# Arginine repressor and a nanobody: a review of the binding loops

The target is the arginine repressor from Acidobacteriota, and the chain shown may be only one domain of it.

Target sequence: MNLDEAILSHLSRRPITEQADLLALLKTEGYDLTLSTLSRHFKKLNVRKEDGRYQRMRPAAVPTHPFTLQKVPPILIVVKTTPGFAQPMALALDQAALPSLAGTIAGDDTIFLAPREAALLDRLEQEVRGRLAMGL

Starting nanobody: EVQLQASGGGLVQPGGSLRLSCAASGIIVSSAPWSWYRQAPGKQREVVATILISGGTYYQDSVEGRFTISRDMAKNTVYLQMNSLKPEDTAVYFCNAIRVDPDVEEYWGQGTQVTVSS

Every verdict on binding below is a computer's estimate drawn from a modelled interface, and the structures are modelled too; nothing here was measured. Residues are numbered sequentially along each chain, not by an antibody scheme.

## CDR2 and CDR3: positions 52, 53, 58 and 100

Trial 1 made two edits to the starting nanobody, which served as the first reference. L52N, in CDR2, replaced a greasy side chain with a polar one, and V100Y, in CDR3, replaced a small aliphatic one with a large aromatic one. The model could not place the reference reliably on the target, so what L52 and V100 touched was unknown. Predicted affinity decreased, and the reference stayed as it was. The new pose was equally uncertain, so no contacts explain the result. The loss of greasy surface at 52 is one possible reason, but the edits were not separated.

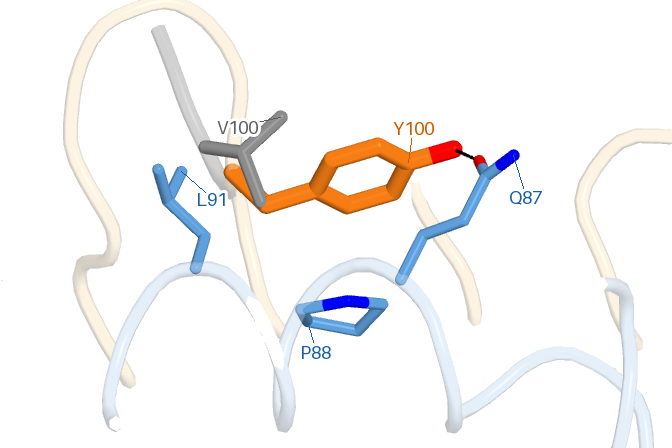
Close-up of V100Y with the old side chain in gray, the new one in orange and the target's Q87, P88 and L91 in blue, the old binder being laid onto the new pose. These views use one predicted model apiece and draw its polar contacts as dashes; only those that persist from model to model count as bonds in the text.

Trial 2 stayed in CDR2 with L52F and I53N. The first exchanged leucine for a bulkier aromatic residue; the second exchanged a branched aliphatic side chain for a polar amide. Neither old residue had a dependable contact to report. Against the reference, predicted affinity decreased, and neither edit was kept. The variant's placement was also unreliable. Asparagine's polarity may have suited position 53 poorly, though the larger ring at 52 could equally have been at fault.

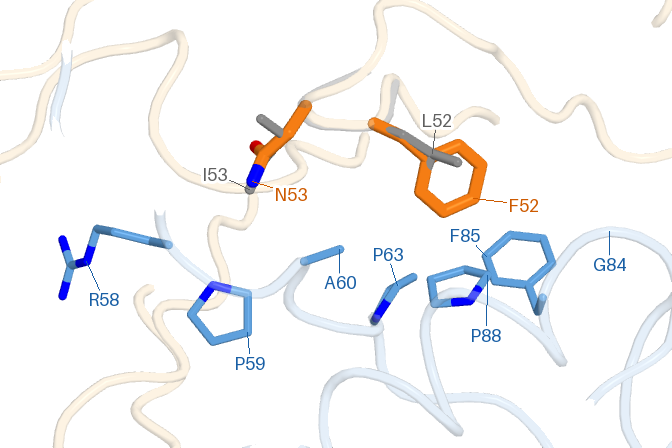
Close-up of L52F and I53N with the target's R58, P59, A60, P63, G84, F85 and P88, the old binder being laid onto the new pose.

Trial 3 paired L52Y with Y58I, both in CDR2. One edit brought in an aromatic ring with a hydroxyl, and the other took one away, leaving an aliphatic side chain. The contacts of L52 and Y58 were still unresolved in the reference. The pair was set aside because predicted affinity decreased. No trustworthy contacts emerged for Y52 or I58. Tyrosine is larger and more polar than leucine, which may have counted against it, but the share owed to position 58 cannot be told.

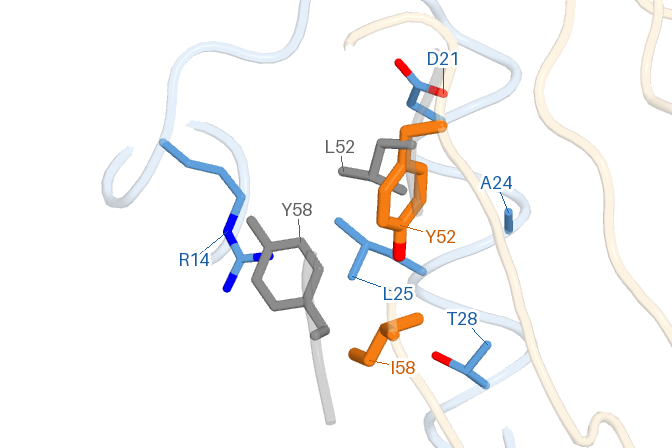
Close-up of L52Y and Y58I with the target's R14, D21, A24, L25 and T28.

Trial 4 made a single edit, I53H, which put a polar aromatic ring where CDR2 had carried an aliphatic side chain. What I53 touched was not yet known. Predicted affinity decreased with this edit alone, so isoleucine was retained. The model again gave no reliable contacts for the new residue. The likely reason is histidine's greater polarity, which would fit a position that prefers a greasy side chain.

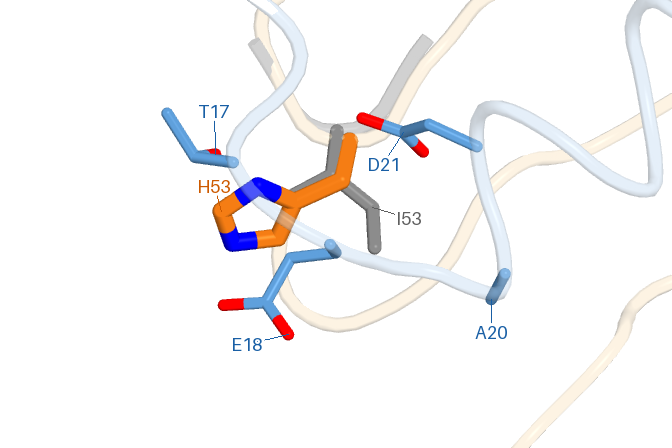
Close-up of I53H with the target's T17, E18, A20 and D21.

Trial 5 kept both CDR2 positions aliphatic, with L52A and I53L. Alanine is much smaller than leucine, while the change at 53 only moved the branch point of a side chain of the same size. The reference offered no firm contacts for either. Once more predicted affinity decreased, and the reference was unchanged. With the new pose also in doubt, the most that can be said is that alanine may have left too little greasy surface at 52. The effect of I53L was not isolated.

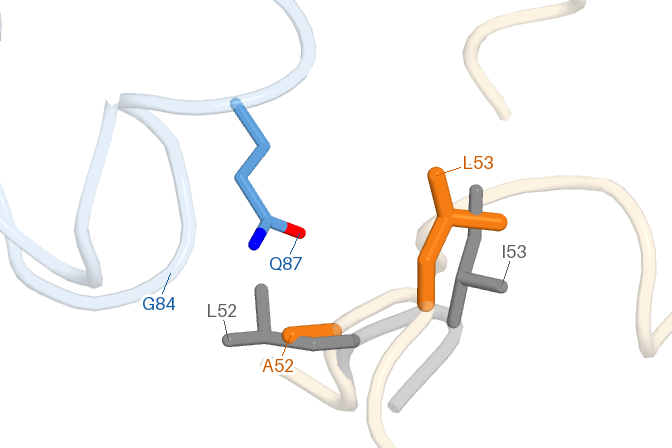
Close-up of L52A and I53L with the target's G84 and Q87, the old binder being laid onto the new pose.

## CDR1 and CDR3: positions 33 and 98, with 52 again

Trial 6 turned to CDR1 with P33G. Proline has a rigid ring; glycine has no side chain at all. The part P33 played at the interface could not be read from the uncertain reference pose. The edit was dropped when predicted affinity decreased. No clear contacts appeared for G33. Glycine probably cost the loop both greasy surface and stiffness, although the model could not show which mattered.

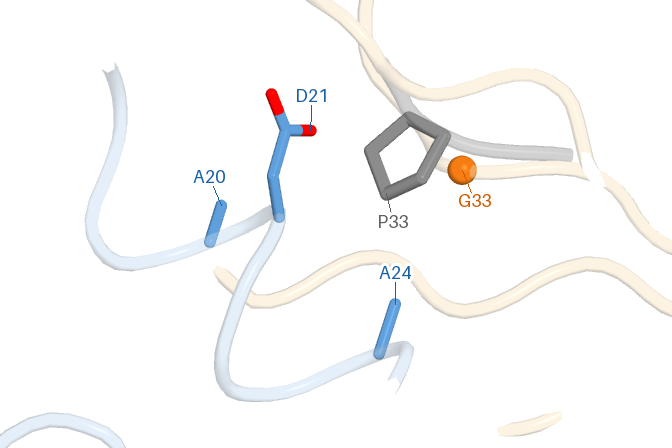
Close-up of P33G with the target's A20, D21 and A24.

Trial 7 tested L52F by itself, placing the larger aromatic ring in CDR2 while I53 stayed in place. L52 still had no reliable contacts in the reference. Even without a second edit, predicted affinity decreased, and leucine remained. F52 could not be placed with confidence either. Since phenylalanine is also greasy, its larger size or flat shape is the more plausible objection.

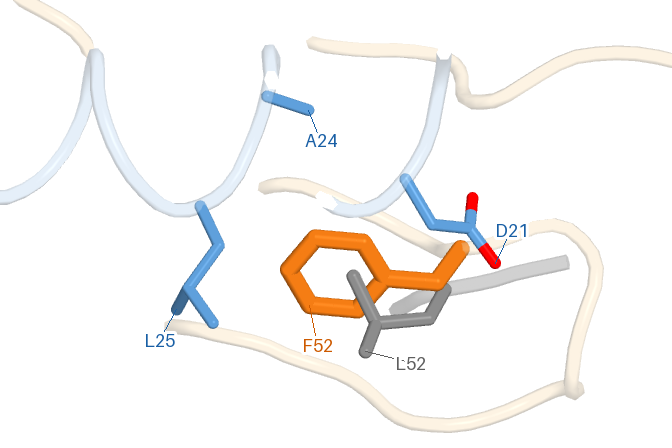
Close-up of L52F with the target's D21, A24 and L25.

Trial 8 shortened a CDR3 side chain with I98V, which removed one carbon and kept the branched, aliphatic character. The contacts of I98 were unresolved. Predicted affinity decreased, so I98 was kept. The contacts of V98 were no clearer. A modest loss of greasy reach may be the reason.

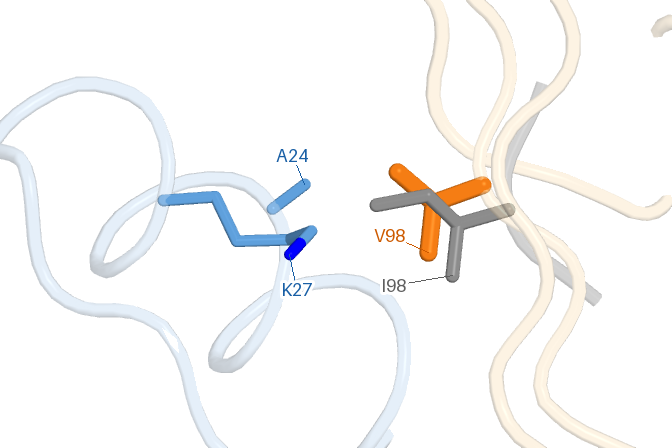
Close-up of I98V with the target's A24 and K27.

## Positions 58 and 53 in CDR2, 103 and 105 in CDR3

Trial 9 combined Y58H in CDR2 with D103E in CDR3. The first swapped a phenol ring for a smaller, more polar one; the second lengthened an acidic side chain without changing its charge. Neither Y58 nor D103 had contacts that could be trusted. This time predicted affinity increased, and both edits were carried forward into a new reference. The model now placed the binder clearly enough to read its contacts: H58 lay against the target's L25 and T28, while E103 held no lasting contact. Histidine's smaller ring may have fitted better, but this trial alone could not divide the credit.

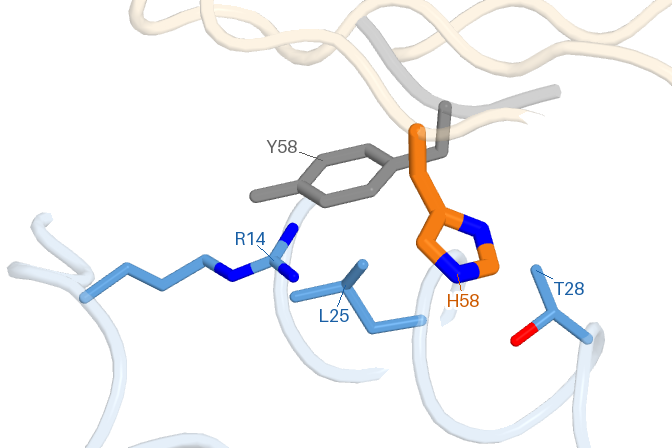
Close-up of Y58H with the target's R14, L25 and T28.

Trial 10 changed this new reference by I53F, putting a large aromatic ring into CDR2. I53 sat against the target's E18 and D21, and its backbone formed a hydrogen bond to D21. Predicted affinity decreased sharply, and the edit was rejected. The reliable pose was lost along with it, so the contacts of F53 are unknown. The probable reason is bulk, since phenylalanine takes up more room than the isoleucine that had fitted there.

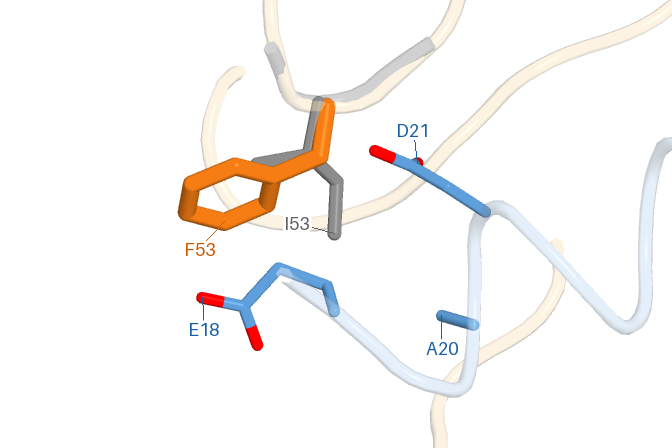
Close-up of I53F with the target's E18, A20 and D21.

Trial 11 moved to CDR3 with E105Y, which removed a negative charge and added a large aromatic ring. E105 had made no lasting contact with the target. Predicted affinity increased, and Y105 joined the reference. Yet Y105 made no lasting contact either. The one recorded gain was elsewhere, where L52 came to rest against the target's R14. The contacts therefore do not directly explain the benefit; any effect of Y105 would seem to be indirect.

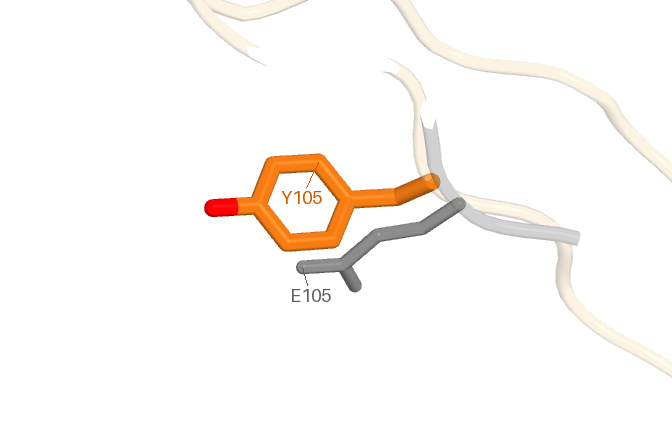
Close-up of E105Y, with no target residue near enough to be drawn.

Trial 12 put tyrosine back in CDR2 with H58Y, leaving E103 and Y105 in place. In the reference, H58 rested against the target's T28. Predicted affinity decreased, and histidine was retained. Y58 did form a hydrogen bond to the target's R14 and lay against R14 and L25, but L52 lost its own contact with R14. Tyrosine's larger side chain may have displaced L52 there, so that a new polar contact came at the cost of a greasy one.

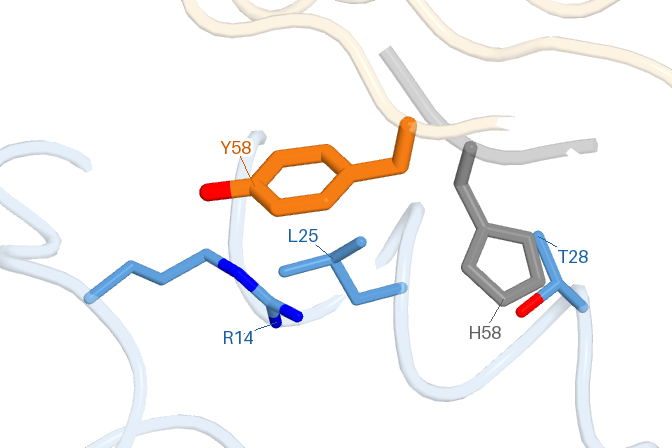
Close-up of H58Y with the target's R14, L25 and T28.

## The CDR3 contacts at 98 and 104, and CDR2 at 52

Trial 13 made the edit I98L in CDR3, which kept the size and greasiness of the side chain but moved its branch point further out. I98 had rested against the target's A24. Predicted affinity increased, and L98 was carried forward. The new side chain reached the target's A20, L23 and K27. Nearby, H58 gained contact with L25 and E106 with K27, while V104 lost L23. Leucine's different branching probably let it reach more of this largely greasy patch.

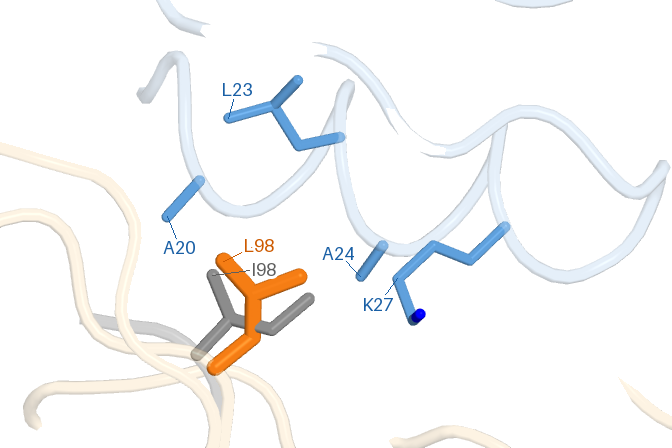
Close-up of I98L with the target's A20, L23, A24 and K27.

Trial 14 trimmed two CDR3 side chains at once, with L98V and V104A. In the reference, L98 touched the target's A20, L23 and K27, and V104 lay against L35. Predicted affinity decreased sharply, so both larger residues stayed. No dependable pose remained from which to read new contacts. The shared loss of greasy surface is the likeliest reason, though the pair does not show how much each position contributed.

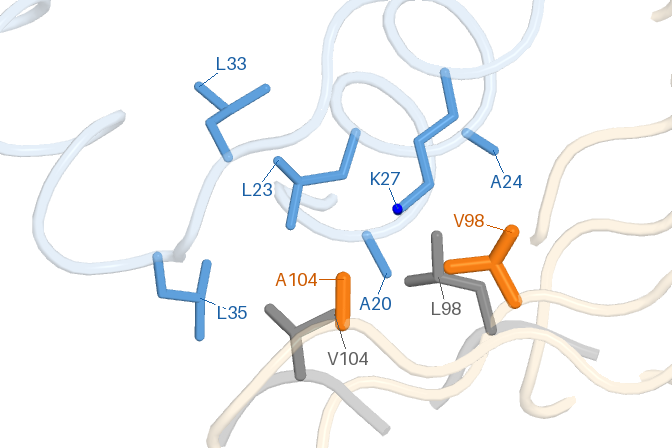
Close-up of L98V and V104A with the target's A20, L23, A24, K27, L33 and L35.

Trial 15 returned to CDR2 with L52H, exchanging an aliphatic side chain for a polar ring. L52 now lay against the target's R14, D21 and L25. With histidine there, predicted affinity decreased sharply, and the reference was kept. The contacts of H52 could not be established. Histidine was probably too polar to replace leucine's greasy contact, particularly beside L25.

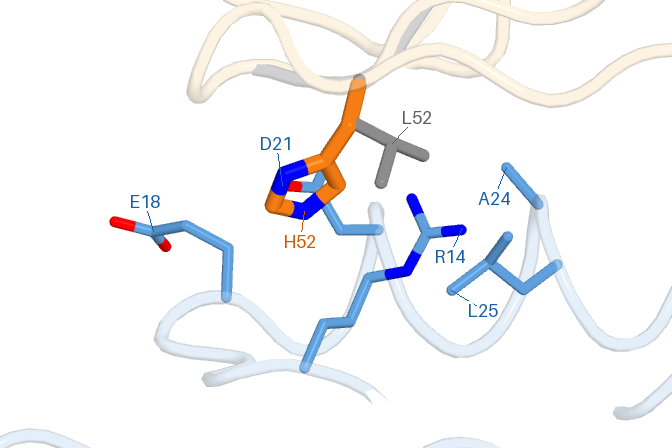
Close-up of L52H with the target's R14, E18, D21, A24 and L25, the variant being laid onto the earlier design's pose.

## Positions 34, 103, 50 and 54

Trial 16 made the edit W34M in CDR1, replacing a large aromatic side chain with a slimmer, flexible one. W34 had no lasting contact with the target. Predicted affinity was essentially unchanged, and W34 stayed in the reference. M34 made no lasting contact either, which plausibly explains why the exchange mattered so little.

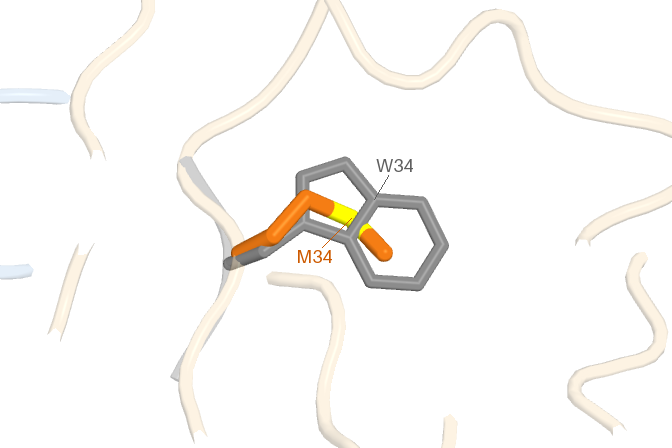
Close-up of W34M, with no target residue near enough to be drawn.

Trial 17 shortened the acidic side chain at CDR3 position 103 with E103D. E103 only grazed the target's L35. Predicted affinity held steady, and the edit was not adopted. D103 grazed L35 in the same way. With the charge preserved and so little contact at stake, a small effect is unsurprising.

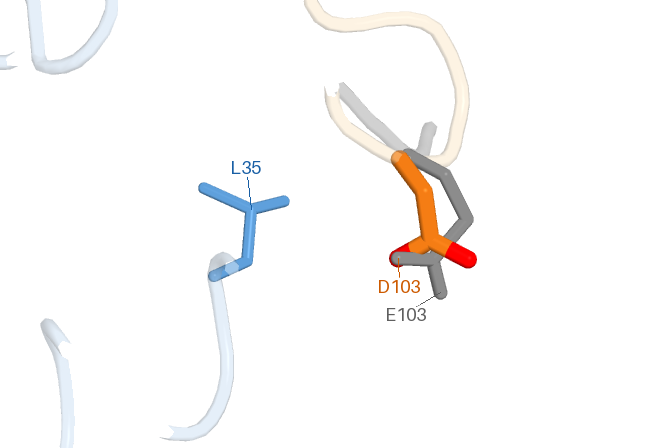
Close-up of E103D with the target's L35.

Trial 18 combined T50S and S54L in CDR2. The first removed a methyl group, and the second replaced a small polar side chain with a larger greasy one. T50 made only slight contact with the target's A24 and T28, while the backbone of S54 formed a hydrogen bond to D21. Predicted affinity decreased sharply, and neither edit was taken. The variant had no dependable pose. Leucine's bulk may have disturbed the loop near D21, but T50S was never tested alone and cannot be cleared.

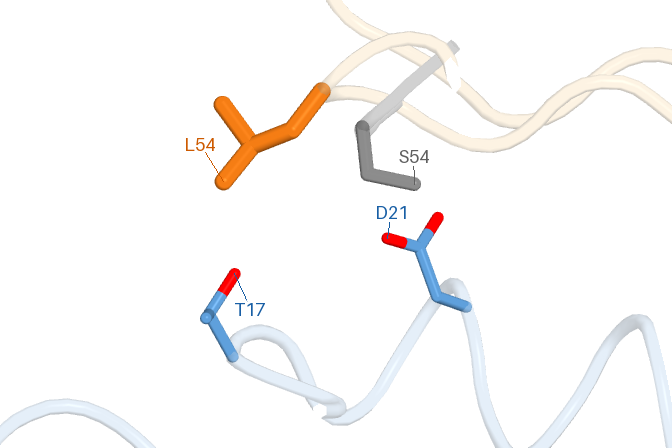
Close-up of S54L with the target's T17 and D21.

## The final design

The best design overall was the reference set by trial 13. It differed from the starting nanobody by Y58H, I98L, D103E and E105Y. Its predicted affinity was far higher than the starting design's, and its modelled interface carried moderate confidence.

Final nanobody: EVQLQASGGGLVQPGGSLRLSCAASGIIVSSAPWSWYRQAPGKQREVVATILISGGTHYQDSVEGRFTISRDMAKNTVYLQMNSLKPEDTAVYFCNALRVDPEVYEYWGQGTQVTVSS

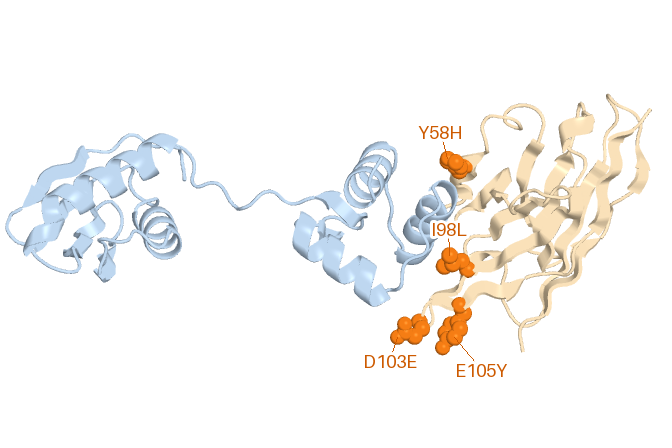
The whole final complex, with the target in pale blue, the binder in pale orange and the side chains that differ from the start as orange spheres.

## What this target wants from a binder

The predictions favor a largely greasy surface set against the target's helices, with a few polar contacts around it. In CDR2, position 52 favored leucine, which touched the target's R14, D21 and L25. Asparagine, alanine, tyrosine, phenylalanine and histidine all did worse there, the last two even when tested alone. A mid-sized aliphatic side chain is the safest choice, and polar, very small or aromatic ones are best avoided.

Position 53 favored isoleucine beside E18 and D21. Histidine and phenylalanine each did worse alone; asparagine and leucine failed only in company, so the case against them is weaker. The backbones of I53 and S54 both formed hydrogen bonds to D21, which argues for leaving this stretch of loop undisturbed. The warning against leucine at 54 remains provisional, because T50 changed with it.

Position 58 favored histidine, which lay against L25 and T28. Returning to tyrosine lowered predicted affinity despite a new hydrogen bond, a reminder that one added contact does not guarantee a better interface. Isoleucine was tried only alongside L52Y.

In CDR3, position 98 favored leucine, which reached A20, L23 and K27. Isoleucine was weaker there, and valine did worse than isoleucine in the starting design. V100 lay against A20 and L35, and V104 against L35, so small aliphatic side chains seem suitable at both, though each was changed only together with another residue. E106 formed a salt bridge with K27 but also sat near D32, which has the same charge; that trade-off was never tested.

In CDR1, P33 lay against A20 and A24, and glycine was a poor substitute. The framework's V47 touched T28 but was never varied. Positions 34 and 103 tolerated the changes tried and have little direct contact to protect. Tyrosine at 105 is worth keeping on the strength of the prediction, even though its contacts do not explain why.